Student: The target is a bacterial Nudix hydrolase domain-containing protein.

Target sequence: MQMKLRTNVFDLWVFHKEKVEPEYLLFHTSQEKADKWFKGGRFWQNPGEFIADGEEVIDAIKRCLRDLNLTYKHIWVAEHTYIIYNSRRKNIEIIPVFAAEVEKKDEIPLSWENSEWGWYTADEVLKRIKFRGLKDGLHWTREYISENSAPLQELMLE

Starting binder: MIRYHGNRAAIQELSELLEESDDPGERAFLIEVLKEVLDWMEKNNASEEVIEMAKAVLRKYGVDVN

In silico complex, binder last:
Amino acid sequence: MQMKLRTNVFDLWVFHKEKVEPEYLLFHTSQEKADKWFKGGRFWQNPGEFIADGEEVIDAIKRCLRDLNLTYKHIWVAEHTYIIYNSRRKNIEIIPVFAAEVEKKDEIPLSWENSEWGWYTADEVLKRIKFRGLKDGLHWTREYISENSAPLQELMLE
Amino acid sequence: MIRYHGNRAAIQELSELLEESDDPGERAFLIEVLKEVLDWMEKNNASEEVIEMAKAVLRKYGVDVN
């Protein structure tokens, strides 16, 4: 049987620029999810979401931001798409990466999946995230969007 | 690795895993996790839309939820 491809997901780097350096939103795995899913392992990661059947990706990104009670200024393509093997599903995922510049909020809704959130500078993010795909996504978001003084207009979706 | 956050994403992931599984033990585990997600959402006043999304999946697999 061939491995299946999954293309209904995306990564979203959410950042604000209300301080000297851009800061990025991360979530930390709840203990309950960690115990059920990762043998107690907890990790920091950026927001990500699925694209529903019949939904355009821009609308899924907007829905993700609404679920987080965030007001966006701009939404960008981060000029990066990556591929992973998902060992739980035994499939290949092709994951486009987007970025959203938002107004900084001091209260972010949690979920069953996460018990903690924070705004972190790029250096603080790099100390917290562990997976290559997240590190690569941050790298390209910084280069093309969040740390670029004149981002390519072609990358702006809204 | 799971990179999706939020109650909506958890429900979608569990629904897709349930559709892909034909192992009764795995299905029972996934259903129990989804029940935990629903319980969390009801206790934390998640939106009615997302709560109903979880209930719809549970009903599809024979769980009586009201």
């Amino acid at each position: 049987m061939q491995m299946k491809l999954r293309t209904n997901v995306f990564d979203l780097w959410v950042f604000h620029k209300e301080k000297v350096e851009p800061e990025y939103l991360l979530f930390h795995t709840s203990q309950e999810k960690a115990d059920k899913w990762f043998k107690g392992g907890r990790f920091w990661q950026n927001p990500g979401e699925f694209i529903a059947d019949g939904e355009e990706v821009i609308d899924a990104i907007k829905r993700c931001l609404r679920d987080l009670n965030l007001t966006y200024k701009h939404i960008w393509v981060a000029e990066h798409t990556y591929i992973i093997y998902n060992s739980r599903r035994k499939n290949i995922e092709i994951i486009p990466v987007f970025a959203a510049e938002v107004e900084k909020k001091d209260e972010i809704p949690l979920s069953w999946e996460n018990s903690e959130w924070g705004w972190y500078t790029a250096d603080e993010v790099l100390k917290r995230i562990k997976f290559r795909g997240l590190k690569d996504g941050l790298h390209w978001t910084r280069e093309y969007i969040s740390e670029n003084s004149a981002p390519l207009q072609e990358l702006m979706l809204e | 690795m799971i990179r999706y956050h939020g109650n909506r994403a958890a429900i979608q992931e569990l629904s897709e895993l349930l559709e892909e599984s034909d192992d009764p033990g795995e299905r029972a585990f996934l259903i129990e996790v989804l029940k935990e997600v629903l319980d969390w959402m009801e206790k934390n006043n998640a939106s009615e839309e997302v709560i109903e999304m979880a209930k719809a999946v549970l009903r599809k697999y024979g769980v009586d939820v009201n």

Tutor: All structures and binding outcomes here are computed by a model, not measured.

Student: The first trial changes the binder's Y to G at position 4 and Q to R at position 12. What happens?

Tutor: Predicted affinity decreases, so the start remains the working design. Y4, in the binder's opening loop, packs against target V9 and E49 and hydrogen-bonds to target E93. Glycine only grazes the surface, while R12 rests on target F50 as Q12 does. The missing side chain is a plausible cause, though the changes are not separated.

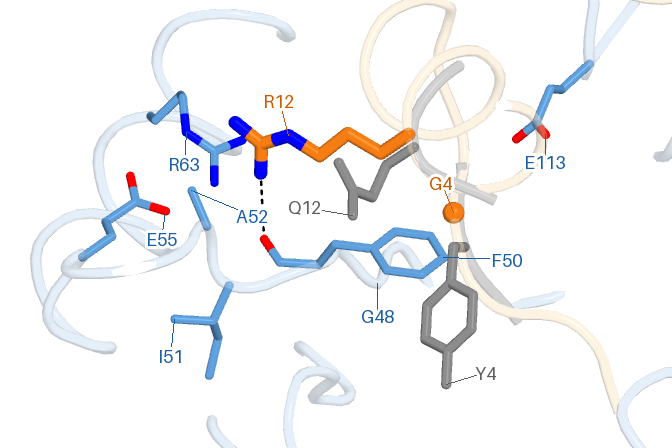
Y to G at position 4 and Q to R at position 12 near target G48 and F50, with old side chains gray, new ones orange and target residues blue. Each close-up shows one of several predicted models, with close polar atoms joined by dashes; the text goes by what most predictions agree on, which may be fewer bonds.

Student: What about F to W at position 29 and V to Y at position 50?

Tutor: This is a better predicted binder and becomes the working design. In helix 2, W29 keeps phenylalanine's packing against target K36 and W37. In helix 3, V50 has no steady contact, whereas the longer tyrosine lies against target D67 and hydrogen-bonds to it. Binder R8 loses its salt bridge to that aspartate. Either change could supply the gain.

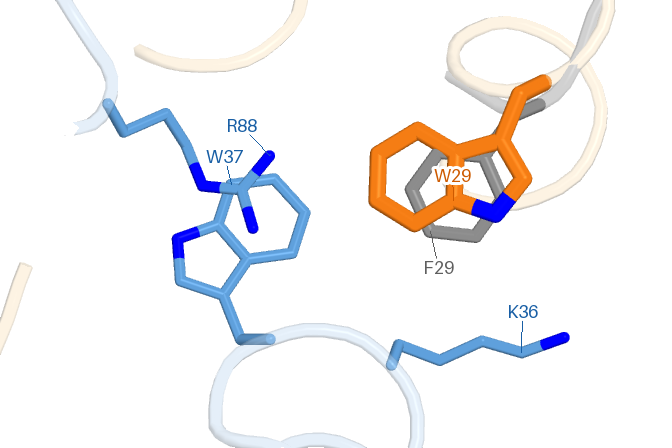
F to W at position 29, with target K36, W37 and R88.

Student: Next is G to K at position 6, with L to T at position 17.

Tutor: Predicted affinity decreases sharply, and no reliable bound arrangement emerges. G6 only brushes target S111 and E113, so the loop may need its flexibility or small size. L17, in helix 1, packs against target W37, R88 and R89, which a short, polar threonine might not manage.

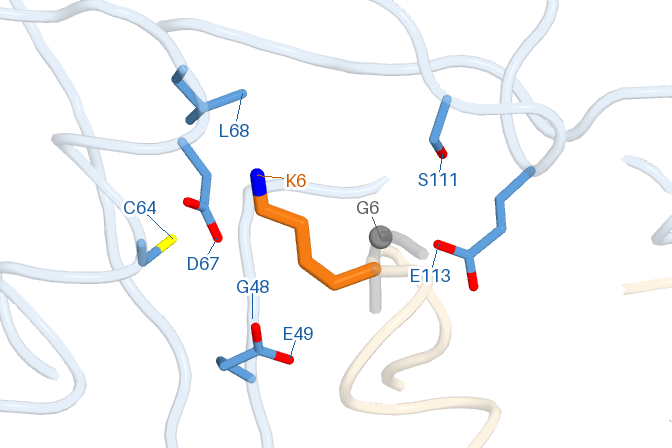
G to K at position 6, with target G48, E49, S111 and E113.

Student: And W to R at position 29, alone?

Tutor: It is predicted to be beneficial and is carried forward. Arginine stays against target W37 but leaves target K36. Binder E36 gains packing and a hydrogen bond with that tryptophan, while binder L14 and L17 lose contact with it. Arginine can lie favorably against an aromatic ring, but these mixed shifts do not clearly explain the gain.

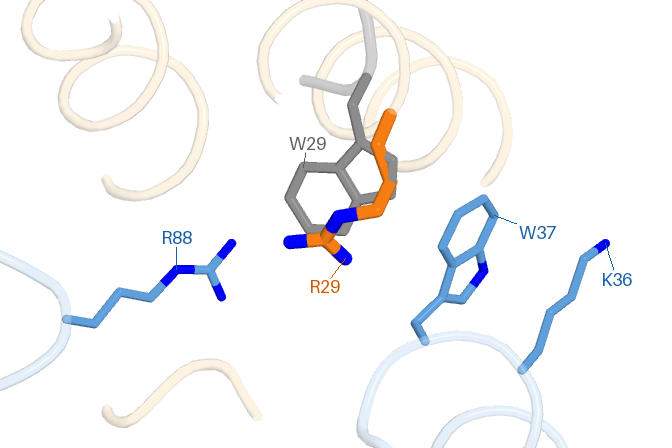
W to R at position 29, beside target K36 and W37.

Student: How do W to H at position 40 and Y to R at position 50 fare?

Tutor: They give a large predicted loss, with the binder's placement left uncertain. W40, in helix 2, covers target L110, S111 and W112, and histidine offers less surface. Arginine could in principle pair with target D67, but nothing shows it taking over from tyrosine.

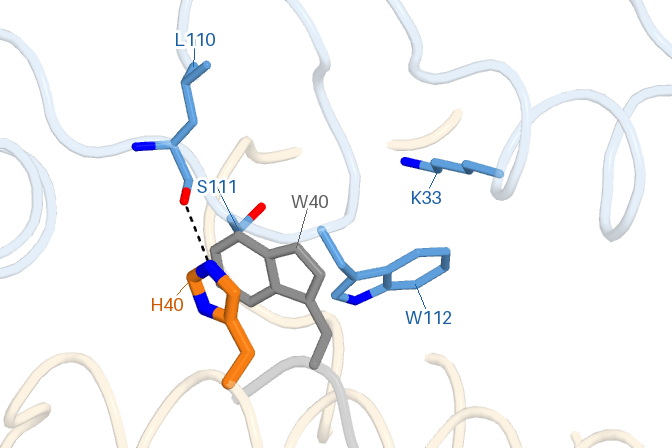
W to H at position 40, with target L110, S111 and W112.

Student: Suppose A goes to E at position 9 and Q to R at position 12.

Tutor: The design ranks far worse and has no dependable pose. Both original residues sit in helix 1 against target F50. A charged glutamate may fit poorly where alanine's methyl group meets that ring, though the arginine could contribute too.

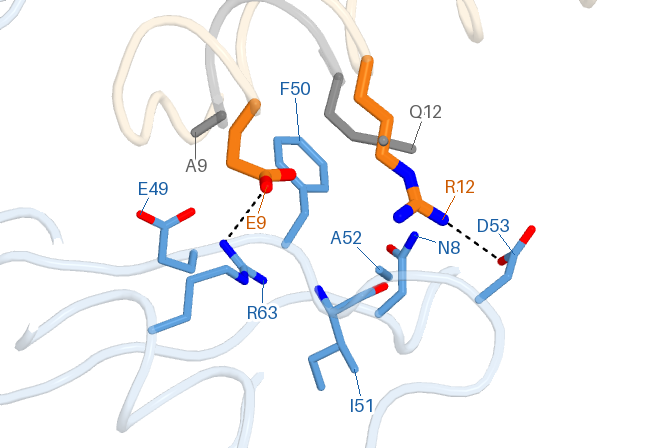
A to E at position 9 and Q to R at position 12, near target E49, F50 and R63.

Student: What of M to Y at position 1 and Q to M at position 12?

Tutor: That is a poorer predicted binder. The flexible M1 packs against target F43 and F131, while tyrosine finds no lasting partner. M12 preserves the contact with target F50. Lost packing at the terminus may matter, as may binder W40 slipping off target L110.

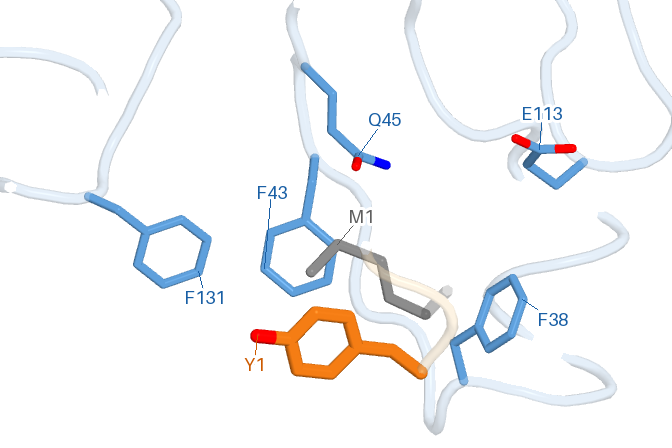
M to Y at position 1, with target F38, F43 and F131.

Student: Now A to E at position 9 comes with E to G at position 20.

Tutor: Predicted affinity falls steeply, and the model cannot place the binder with confidence. Glycine removes E20's salt bridge to target R89 and may loosen helix 1. Glutamate at position 9 has now accompanied the same outcome with different partners, which casts suspicion on it without isolating it.

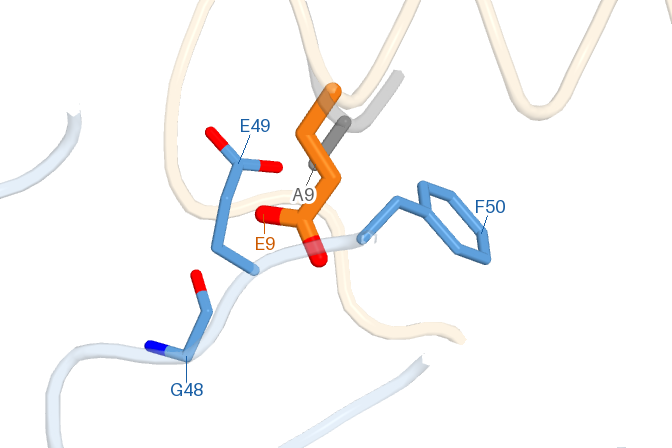
A to E at position 9, beside target G48, E49 and F50.

Student: How about R to W at position 3 and G to N at position 6?

Tutor: The pair ranks worse. R3 hardly meets the target, whereas W3 packs against target F43, Q45 and F131. N6 hydrogen-bonds to target E49 and the backbone of target G48. However, binder Y4 loses its hold on target V9, E49 and E93, suggesting that the new contacts displace more useful ones.

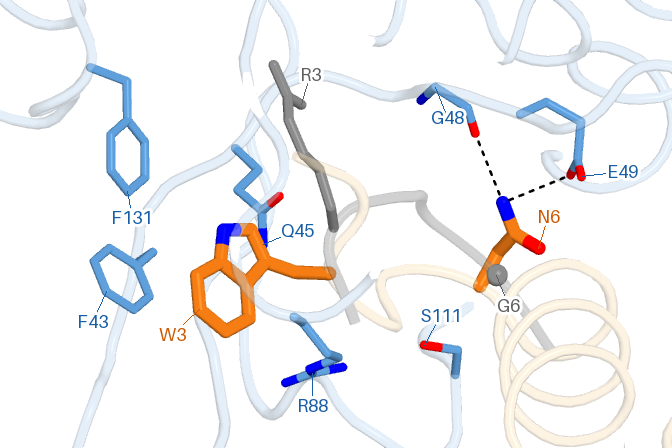
R to W at position 3 and G to N at position 6, with target F43, Q45, G48, E49 and F131.

Student: What does Y to L at position 50 do by itself?

Tutor: It is predicted to be strongly deleterious. Leucine, like the original valine, makes no steady target contact, so both the packing and the hydrogen bond with target D67 disappear. This isolates the tyrosine's value, which probably comes from its reach and its hydroxyl.

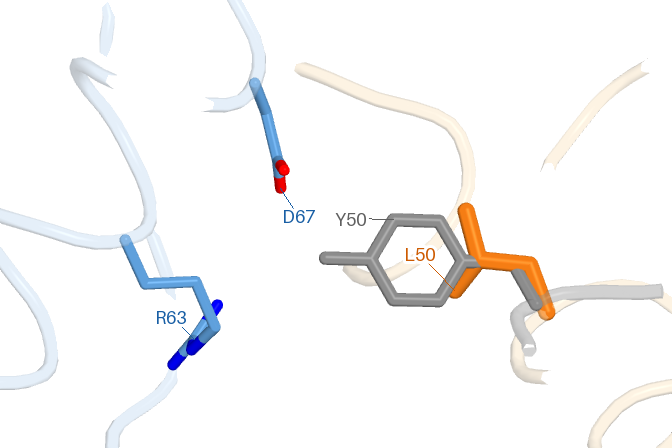
Y to L at position 50, with target R63 and D67.

Student: Then Y to R at position 4, with W to Q at position 40?

Tutor: Together they are predicted to be neutral, and the working design stays. R4 retains tyrosine's packing on target V9, G48, E49 and F50, and replaces the hydrogen bond to target E93 with a salt bridge. Q40 gives up target L110 and S111, keeps target W112 and hydrogen-bonds to target K33. Both may be tolerated, or one may offset the other.

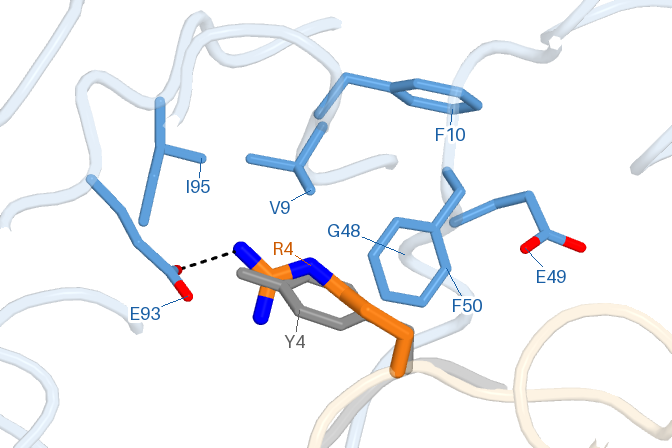
Y to R at position 4, with target V9, E49, F50 and E93.

Student: What follows from I to R at position 2 and L to M at position 17?

Tutor: Predicted affinity increases, and both changes enter the working design. I2 has no steady contact by this stage. R2 forms a salt bridge with target D11, packs against target I84 and hydrogen-bonds through its backbone to target N86. M17 keeps leucine's contact with target R89 but not R88. The arginine, combining charge with a long aliphatic stem, looks the likelier contributor, although it is not tested alone.

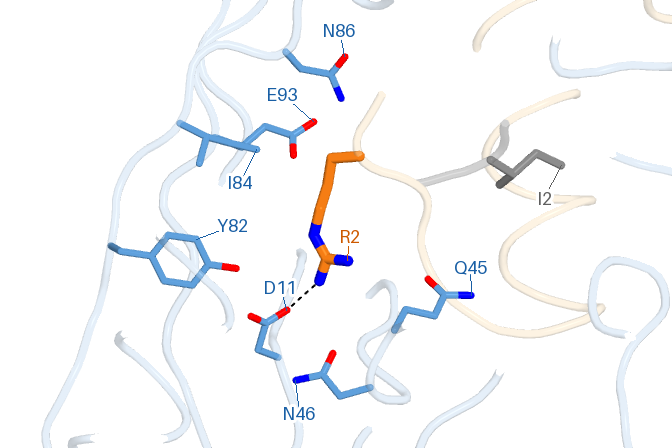
I to R at position 2, with the old binder overlaid on the new pose near target D11, I84 and N86.

Student: And N to Q at position 7, with E to K at position 16?

Tutor: The result is a much poorer predicted binder with no trustworthy pose. N7, in helix 1, touches target S111 and hydrogen-bonds to the backbone of target W112, a fit that a longer amide might spoil. E16 forms salt bridges with target R6 and R89, which would be expected to repel lysine.

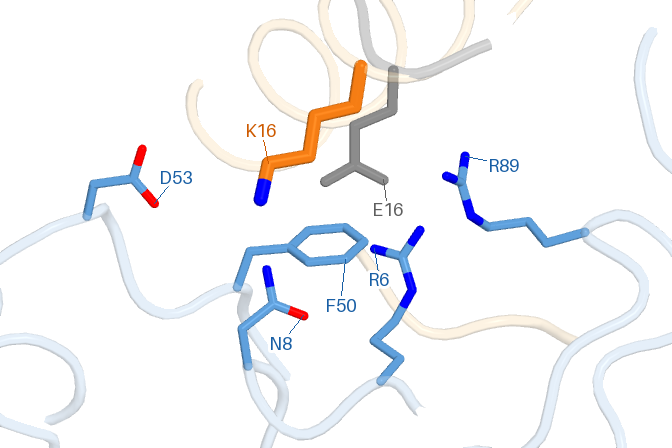
E to K at position 16, with target R6, N8 and R89.

Student: Take A to E at position 10 and E to L at position 36.

Tutor: These bring a large predicted loss. E10 keeps alanine's packing on target W112 and gains a salt bridge to target K33, but sits close to the like-charged target E113. L36 packs against target K36 and W112, yet gives up glutamate's salt bridge to that lysine and hydrogen bond to target W37. Repulsion and lost polar pairing may both count.

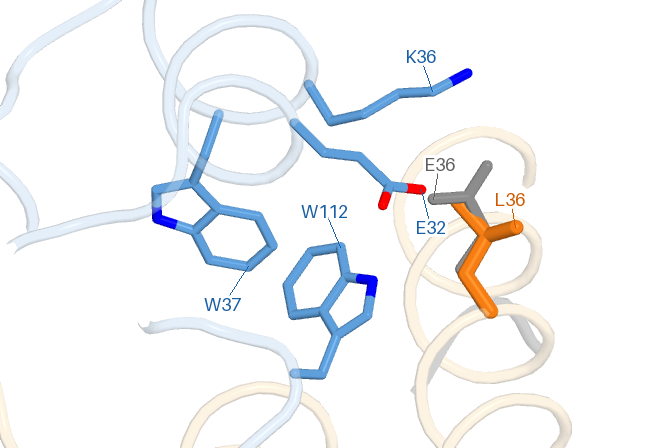
E to L at position 36, with target K36, W37 and W112.

Student: What about R to H at position 29?

Tutor: Predicted affinity is about unchanged, so arginine stays. Histidine packs against target W37 just as arginine does. Since it is usually uncharged, a full positive charge seems unnecessary here.

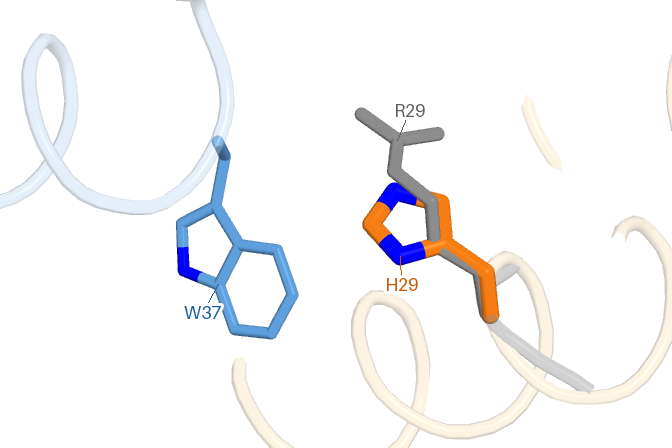
R to H at position 29, beside target W37.

Student: And A to W at position 9?

Tutor: It ranks far worse. Tryptophan still touches target F50, but binder R2 loses its backbone bond to target N86 and binder H5 leaves target P47. The bulky ring probably shifts the binder. Along with the glutamate trials, this suggests that the site suits a small residue.

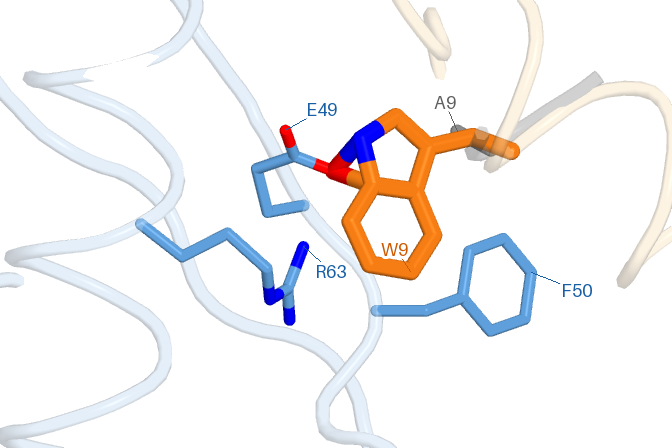
A to W at position 9, with target E49, F50 and R63.

Student: Which design is best overall?

Tutor: The one carrying I to R at position 2, L to M at position 17, F to R at position 29 and V to Y at position 50. It ranks far better than the start, with a confidently predicted interface.

Final binder: MRRYHGNRAAIQELSEMLEESDDPGERARLIEVLKEVLDWMEKNNASEEYIEMAKAVLRKYGVDVN

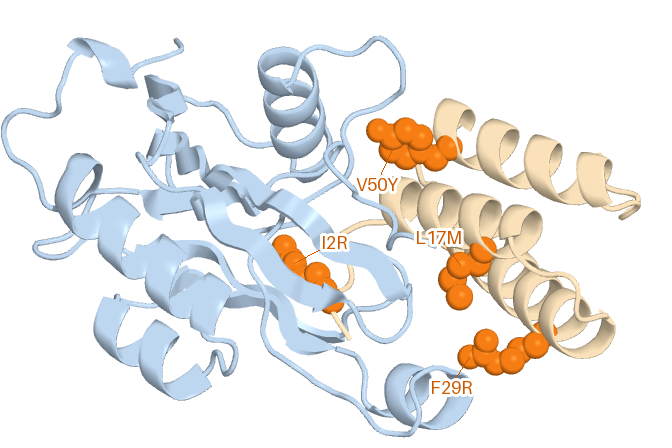
The final complex, with the target pale blue, the binder pale orange and side chains that differ from the start as orange spheres.

Student: So what does this target want from a binder?

Tutor: In the opening loop, the predictions favor arginine at position 2 for target D11, and a long side chain at position 4, tyrosine or perhaps arginine, that reaches target E93. Binder H5 sits against target F27, P47 and G48, though it is never varied.

Along helix 1, they favor small alanine at position 9 against target F50, and glutamates at positions 13, 16 and 20 facing target R89. In helix 2, arginine or histidine at position 29 suits target W37, with binder E36 pairing with target K36, and binder V33, V37 and W40 covering target W112. Position 50 is best served by tyrosine reaching target D67.

The clearest things to avoid are tryptophan at position 9 and leucine at position 50. With less certainty, because the changes come in pairs, the predictions also disfavor replacing G6 or N7, placing acids at positions 9 or 10, and removing the glutamates that face the target's positive charges.